Scientist: The target is the mRNA interferase YafQ, from Actinomycetota. Its sequence is: MLKPDYTAAFQRDIKKLKRKHADLRPLKEVIRLVLEDTADSKEALRRRHRAHTLTGDLNGVLECHIGNAGGWLLLWIRDDGTAMFMRTGSHDELLGK

The starting binder is an antibody Fv, numbered sequentially along each chain: VH: QVQLQQWGAGLLKPSETLSLTCAVYGGSFRNYEWSWIRQPPGKGLEWIGEILEPDSPYYNPSLKSRVTMSVDTSKNQFSLKVSSVTAADTAVYFCARGSYRLNAIDVWGKGTTVTVSS VL: QSVLTQPPSASGTPGQRVSISCSGSSSNIGSSSVWWYQQLPGTAPKLLIFRNNKRPSGVPDRFSGSKSGTSASLAISGLRSEDEADYYCAATDSSDLNTVFGTGTKVTVL

In silico complex, binder last:
Amino acid sequence: MLKPDYTAAFQRDIKKLKRKHADLRPLKEVIRLVLEDTADSKEALRRRHRAHTLTGDLNGVLECHIGNAGGWLLLWIRDDGTAMFMRTGSHDELLGK
Amino acid sequence: QVQLQQWGAGLLKPSETLSLTCAVYGGSFRNYEWSWIRQPPGKGLEWIGEILEPDSPYYNPSLKSRVTMSVDTSKNQFSLKVSSVTAADTAVYFCARGSYRLNAIDVWGKGTTVTVSS
Amino acid sequence: QSVLTQPPSASGTPGQRVSISCSGSSSNIGSSSVWWYQQLPGTAPKLLIFRNNKRPSGVPDRFSGSKSGTSASLAISGLRSEDEADYYCAATDSSDLNTVFGTGTKVTVL
């Protein structure tokens, strides 16, 4: 099991989602899978949530999709038994120009 | 290497508006938080605020009523205004970059000395 | 407004170990990672430690950080004259997501 860490930016993203009355249950499920860090949970992230590593300015950052619609992203890094959740939100907010 | 260059008027009279601008060179403007911090003479660091998205600034509650921050993404610049200044606003003002990868403010401008005269 | 409390000064002779405490609360150090700055006289702060105990590239390994509960500590081993500076801890306050700084510690090399 990885230890969670949350950036201030992630916490602001959550506050924004709560203000918009977003259903956070899909995000909580994905976070649980990231923290489990088993062969099965990694496969679930890859297959159901399209988890992959980013390149360019965010090289080494992991990205996956929340829910079925595909417009909601989660960014994190894994370091020394910790998962640091960096951002969550729309593609344009996180990766757009 | 990323660099921050800052400018603005350094001498103000009471009741005037402090206006500072910071430009970002040698790195990405997106995916960072942009902050202002001040340091009164001989005193510690005071966080003024930061902004990740143009419509979502976060301000120090003690300054909130007098502070406005803005971002101009076309110029890779961000700005600070502090209205109704008094002698208590005399400080060195720093612009800075916040990295959510590091979860820390990691790059600082050189500072602008602002003096509010009588 | 919350603040992180540091001793106002610390001192040592060359080669000694100096530790600087940073005391916070459950809403800041207790709920988020801590970072540290070195501020040499007349200059801007420089990031020294991030995510409790990580060093940026170019920071010597004689600087180390730790966190336990609502407190953090910066240690300088093998103290050198160039370490004479002000040191600040910092954290995010989870209640308002503001950055809070420590009160600062002046380190003197005797």

What is the site like?

Colleague: It spans helices, strands and loops of the target, mixing charged residues such as Arg12, Asp79 and Arg87 with nonpolar ones such as Met84 and Met86. All structures and effects on binding here are computed, not measured.

Scientist: What does heavy-chain Arg101→Glu, in CDR-H3, do?

Colleague: This variant is expected to be a far weaker binder than the start. The arginine hydrogen-bonds to the backbone of target Asn59, whereas a glutamate side chain cannot donate such a bond and reverses the charge. The variant cannot be placed reliably on the target, so that explanation is an inference.

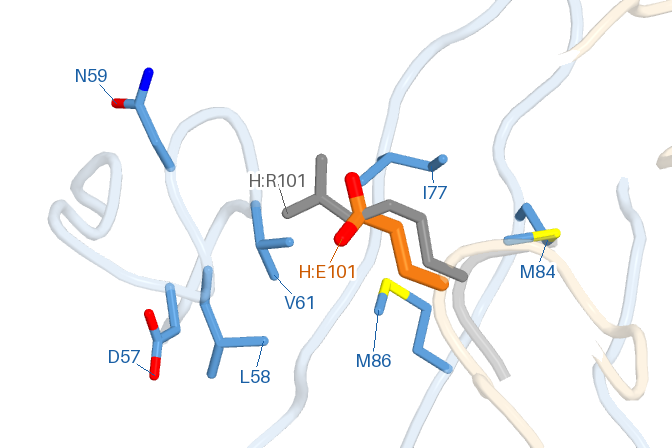
Heavy-chain Arg101→Glu, with the old side chain gray, the new one orange, and target residues including Asn59, Val61 and Met86 blue. In every panel, a dashed line is a polar contact in that particular model; the discussion ignores those that don't recur across predictions.

Scientist: And heavy-chain Arg30→Ser, in CDR-H1?

Colleague: It comes out level with the start. Arginine hydrogen-bonds to the target backbone at Asp92, Glu93, Gly96 and Lys97. Serine makes no lasting contact, while light-chain Leu97 gains one with target Lys15.

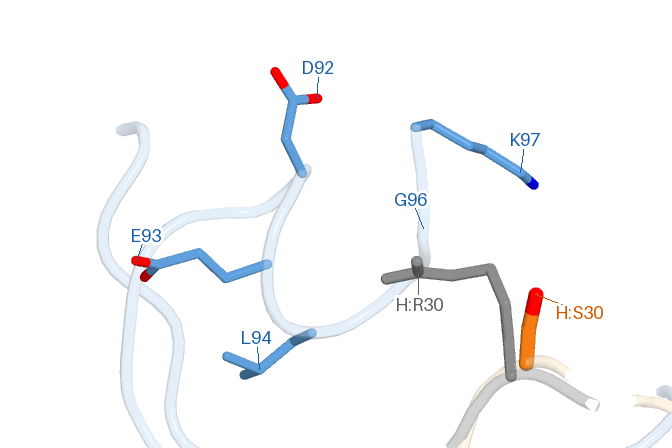
Heavy-chain Arg30→Ser beside target Asp92, Glu93, Gly96 and Lys97.

Scientist: What about heavy-chain Arg30→Gly?

Colleague: Predicted affinity is essentially unchanged. Glycine gives up the same bonds, and heavy-chain Tyr100 loses touch with target Thr7.

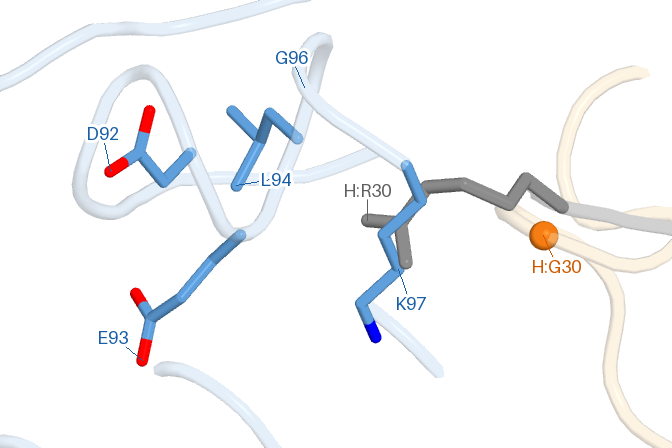
Heavy-chain Arg30→Gly near target Asp92, Glu93 and Gly96.

Scientist: And heavy-chain Arg30→Asn?

Colleague: Another tie, so the start remains the current lead. Asparagine only grazes target Lys97. The arginine's bonds apparently add little, perhaps because the end of the target chain is mobile and water competes for it.

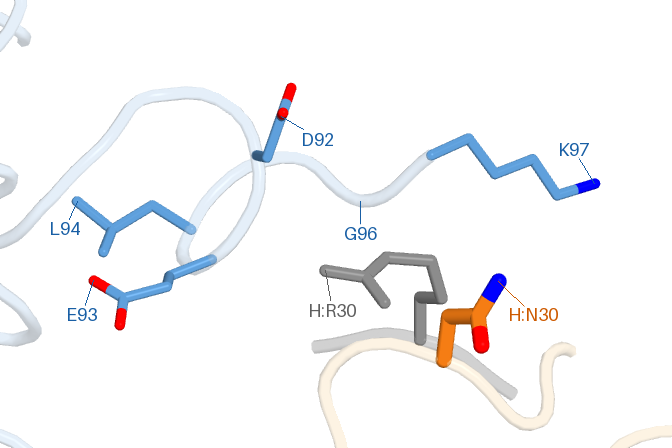
Heavy-chain Arg30→Asn near target Gly96 and Lys97.

Scientist: How does heavy-chain Tyr58→Trp, in CDR-H2, fare?

Colleague: The calculation has no real preference. Both rings lie against target Arg12, and the larger tryptophan also reaches target Lys15. That wider contact brings no predicted benefit, so tyrosine stays.

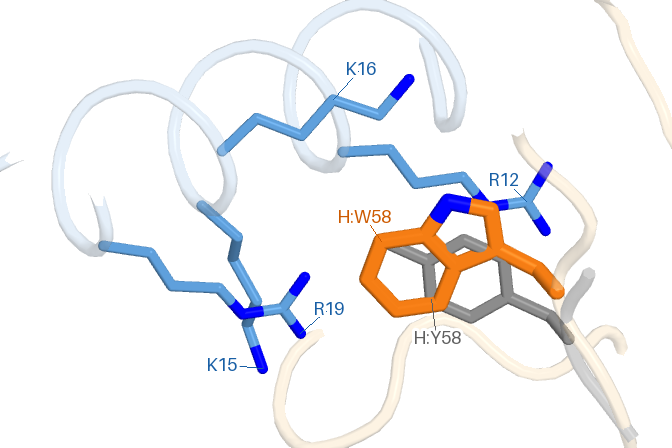
Heavy-chain Tyr58→Trp with target Arg12, Lys15 and Lys16.

Scientist: What about heavy-chain Arg30→Gln + heavy-chain Glu50→Trp, in CDR-H1 and CDR-H2?

Colleague: The pair comes out behind in the prediction. Glutamine just brushes target Leu95 and Gly96. Tryptophan still rests against target Arg12 but cannot replace the glutamate's salt bridge, and heavy-chain Leu52 and Glu53 lose their contacts with target Arg87. Since other changes at heavy-chain position 30 are neutral, losing the glutamate is the likelier cause, though no variant isolates it.

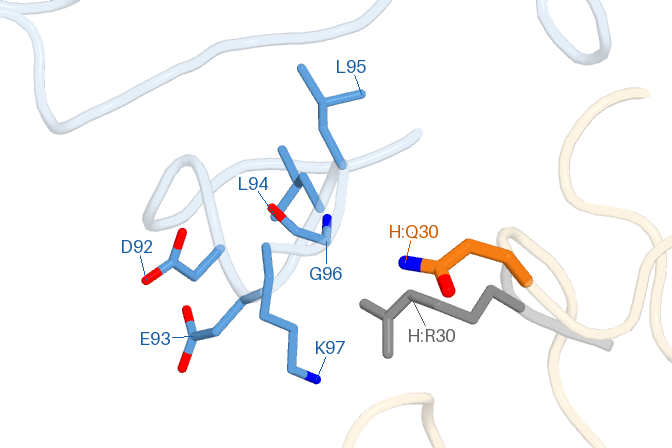
Heavy-chain Arg30→Gln near target Leu95 and Gly96.

Scientist: And heavy-chain Arg101→Thr + light-chain Arg51→Tyr, the latter in CDR-L2?

Colleague: Together they are expected to reduce affinity. Threonine touches target Met86 but lacks the bond to target Asn59. Tyrosine keeps contact with target Met84 while giving up the salt bridge to target Asp79, and light-chain Lys54 loses its bridge to target Asp80. Poorer charge pairing may matter, but either change could be responsible.

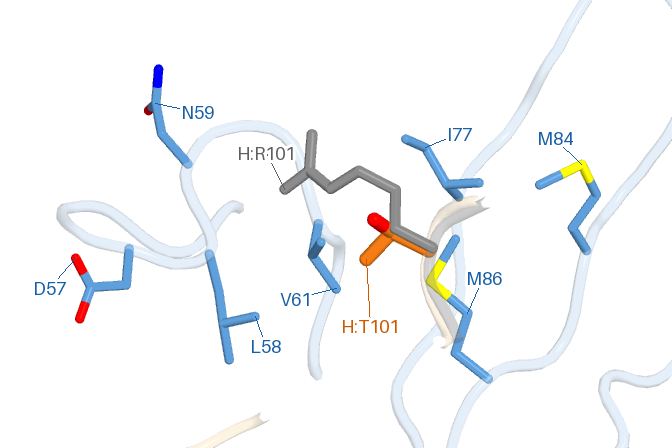
Heavy-chain Arg101→Thr with target Asn59, Met84 and Met86.

Scientist: What happens with heavy-chain Glu53→Phe + heavy-chain Arg101→Lys, in CDR-H2 and CDR-H3?

Colleague: This variant is favored by the calculation and becomes the current lead. Lysine keeps the backbone bond to target Asn59 and also settles against target Val61 and Met86. Phenylalanine has no stable contact, so the glutamate's salt bridges to target Lys16 and Arg87 go, as does its likely repulsion from target Glu93. Elsewhere, heavy-chain Asp55 pairs with target Lys16, and heavy-chain Glu33 loses its bridge to target Arg12. The added nonpolar contact may help, but neither change can be credited alone.

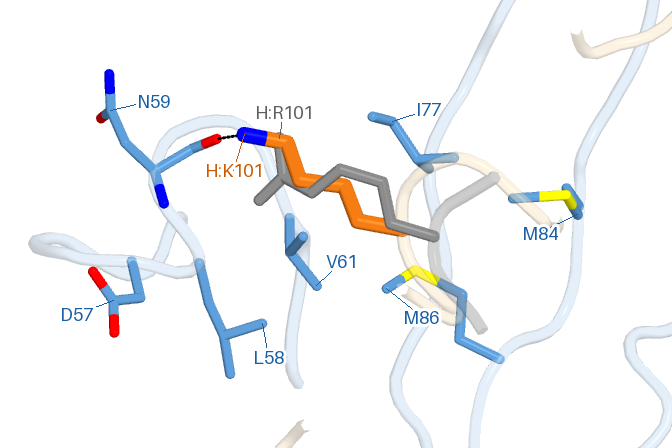
Heavy-chain Arg101→Lys among target Asn59, Val61 and Met86.

Scientist: From there, what does heavy-chain Lys101→Phe do?

Colleague: It is expected to bind about as well, and lysine is retained. The ring loses the bond to target Asn59 but still covers target Val61 and Met86. This suggests that a positive charge is dispensable here if the side chain offers enough nonpolar surface.

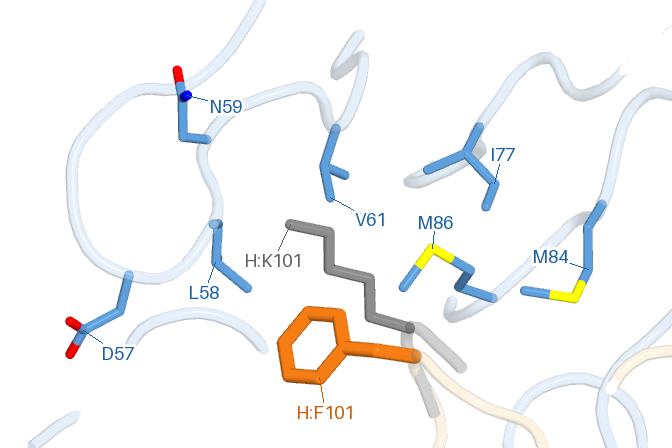
Heavy-chain Lys101→Phe with target Val61, Ile77 and Met86.

Scientist: And heavy-chain Leu52→Ile, in CDR-H2?

Colleague: The prediction hardly moves, so leucine stays. Leucine leans on target Arg87, whereas isoleucine meets target Ala9, and heavy-chain Tyr100 gains a hydrogen bond to that arginine. It looks like an even exchange.

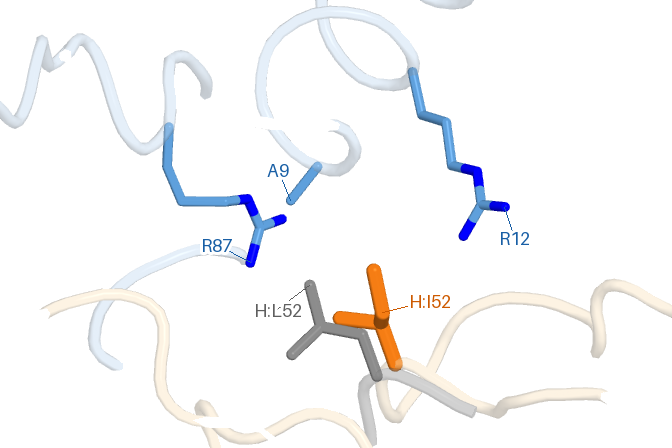
Heavy-chain Leu52→Ile with target Ala9, Arg12 and Arg87.

Scientist: How about light-chain Lys54→Arg, in CDR-L2?

Colleague: That is computed to be neutral and is not kept. Lysine bridges to target Asp79 and Asp80, arginine only to the former. A positive charge near this acidic patch may be sufficient.

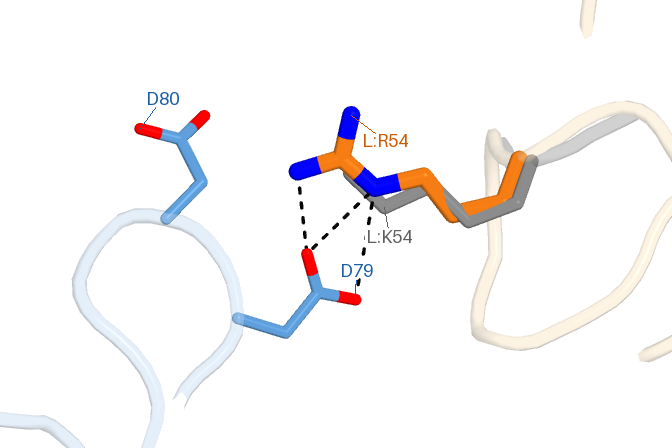
Light-chain Lys54→Arg beside target Asp79 and Asp80.

Scientist: What of heavy-chain Tyr100→Leu, in CDR-H3?

Colleague: It is expected to enhance affinity and is carried forward. Tyrosine contacts target Met86 and Arg87, while leucine keeps only the latter, and light-chain Thr92 parts from target Ala8. The contacts don't explain the gain, though a smaller nonpolar side chain might fit more easily.

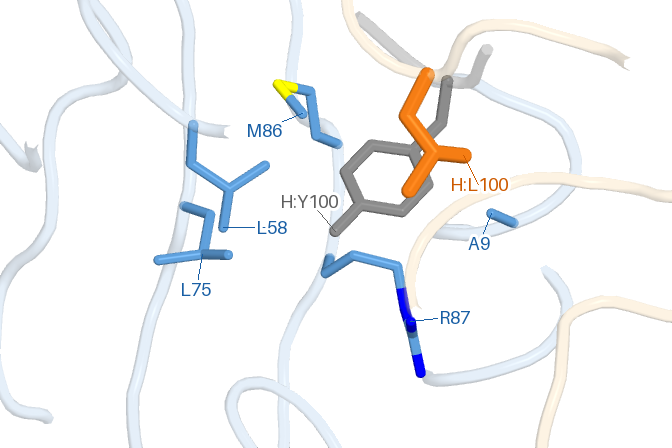
Heavy-chain Tyr100→Leu with target Ala9, Met86 and Arg87.

Scientist: And light-chain Ser32→Asn, in CDR-L1?

Colleague: It comes out ahead in the prediction and becomes the current lead. Serine has no consistent partner, whereas the longer asparagine hydrogen-bonds to target Gln11, plausibly because amides can both donate and accept such bonds. Light-chain Ser94 also bonds to that glutamine, light-chain Thr92 returns to target Ala8, and heavy-chain Lys101 adds a bond to the backbone of target Asp57.

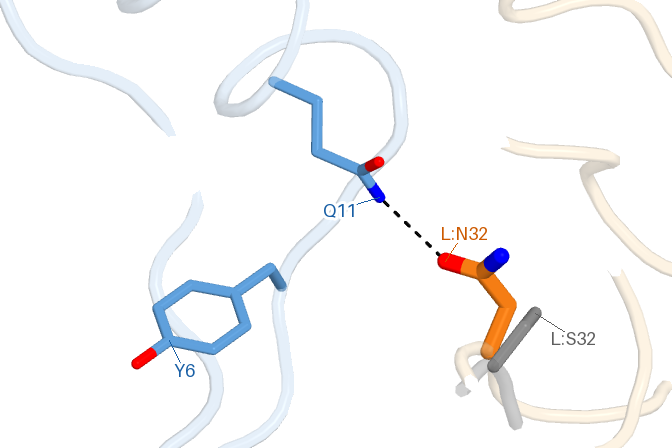
Light-chain Ser32→Asn near target Tyr6 and Gln11.

Scientist: What does light-chain Arg51→Lys do?

Colleague: It ties with the current lead, which keeps its arginine. Either residue forms a salt bridge with target Asp79 and lies along target Met84, consistent with a position suited to a long chain with a positive tip.

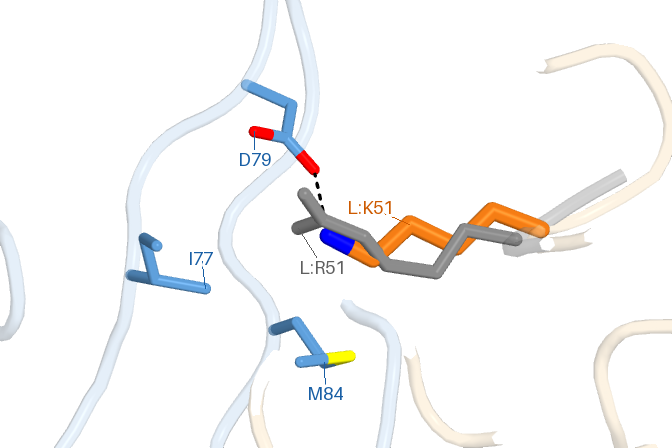
Light-chain Arg51→Lys with target Ile77, Asp79 and Met84.

Scientist: How does heavy-chain Arg30→Ser fare in this background?

Colleague: Modelled binding is again about the same, so it is not adopted. Here the arginine merely rests against target Gly96, and serine drops that contact at no evident cost.

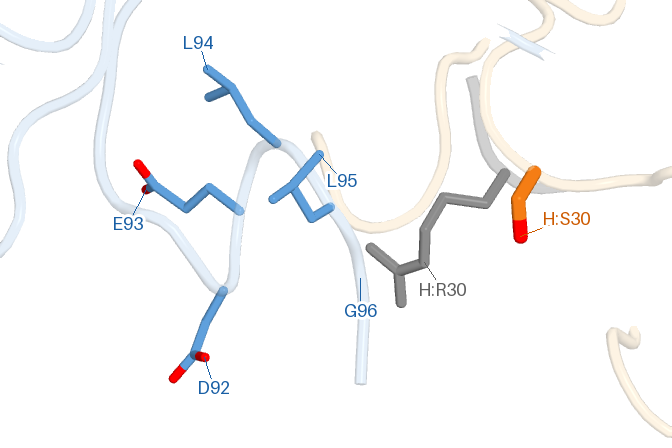
Heavy-chain Arg30→Ser near target Leu94, Leu95 and Gly96.

Scientist: And heavy-chain Ser28→Pro + heavy-chain Phe53→Asp, in CDR-H1 and CDR-H2?

Colleague: The calculation rates the pair about equal to the current lead, which stands. Proline sits against target Asp57, which serine only skims. Aspartate bridges to target Lys16, while heavy-chain Asp55 loses both its bridge to target Arg87 and an unfavorable approach to target Asp13. These effects may cancel.

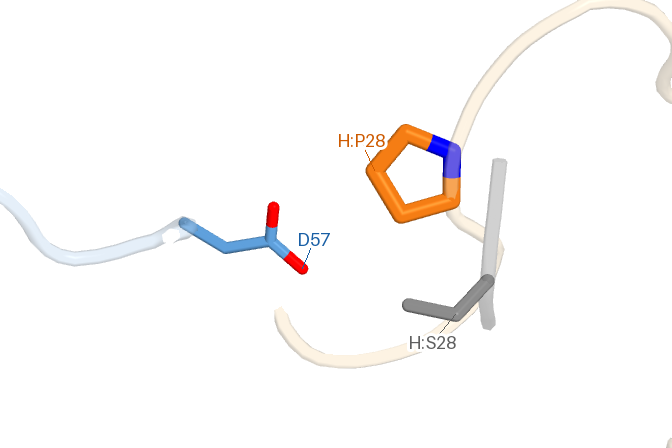
Heavy-chain Ser28→Pro beside target Asp57.

Scientist: What about heavy-chain Glu33→Leu, in CDR-H1?

Colleague: No appreciable shift is predicted, and glutamate stays. It has only glancing contact with target Ala9 and Arg12 in this background, so there is no salt bridge to lose. Leucine likewise just brushes the arginine.

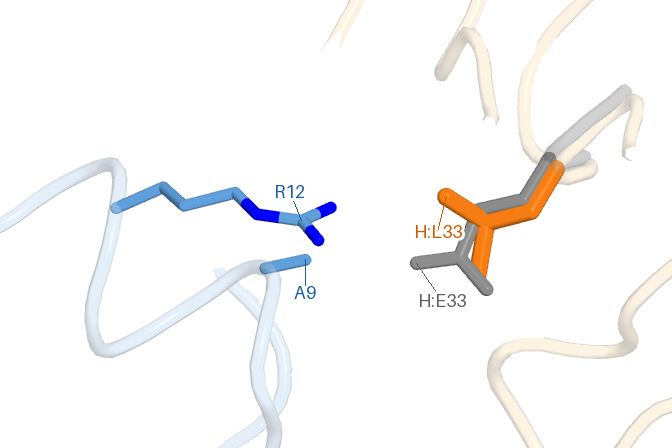
Heavy-chain Glu33→Leu near target Ala9 and Arg12.

Scientist: Which variant ranks highest overall?

Colleague: The one with heavy-chain Glu53→Phe + heavy-chain Tyr100→Leu + heavy-chain Arg101→Lys + light-chain Ser32→Asn. It is expected to be a much stronger binder than the start, and its interface is modelled with confidence. Its sequence is: VH: QVQLQQWGAGLLKPSETLSLTCAVYGGSFRNYEWSWIRQPPGKGLEWIGEILFPDSPYYNPSLKSRVTMSVDTSKNQFSLKVSSVTAADTAVYFCARGSLKLNAIDVWGKGTTVTVSS VL: QSVLTQPPSASGTPGQRVSISCSGSSSNIGSNSVWWYQQLPGTAPKLLIFRNNKRPSGVPDRFSGSKSGTSASLAISGLRSEDEADYYCAATDSSDLNTVFGTGTKVTVL

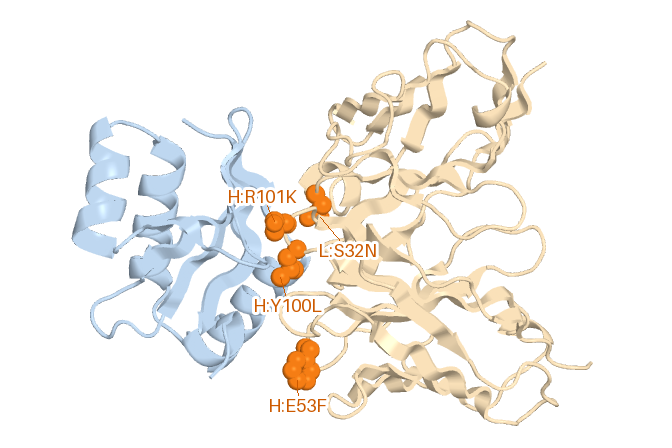
The whole final complex, with the target pale blue, the binder pale orange, and side chains that differ from the start as orange spheres.

Scientist: So what does this target want from a binder?

Colleague: The predictions favor leucine over tyrosine at heavy-chain 100, against target Arg87, and a hydrogen-bonding asparagine at light-chain 32, facing target Gln11. At heavy-chain 101, lysine or phenylalanine suits the nonpolar patch around target Val61.

The favored design also matches charges. Heavy-chain Glu50 pairs with target Arg12, which heavy-chain Tyr58 and light-chain Leu97 flank, and positive side chains at light-chain 51 and 54 meet target Asp79. Heavy-chain 30 is tolerant despite its initial hydrogen bonds.

The calculation argues most strongly against glutamate at heavy-chain 101. Less certainly, since the evidence comes from paired changes, it disfavors trading the salt bridges at heavy-chain 50 and light-chain 51 for aromatic rings.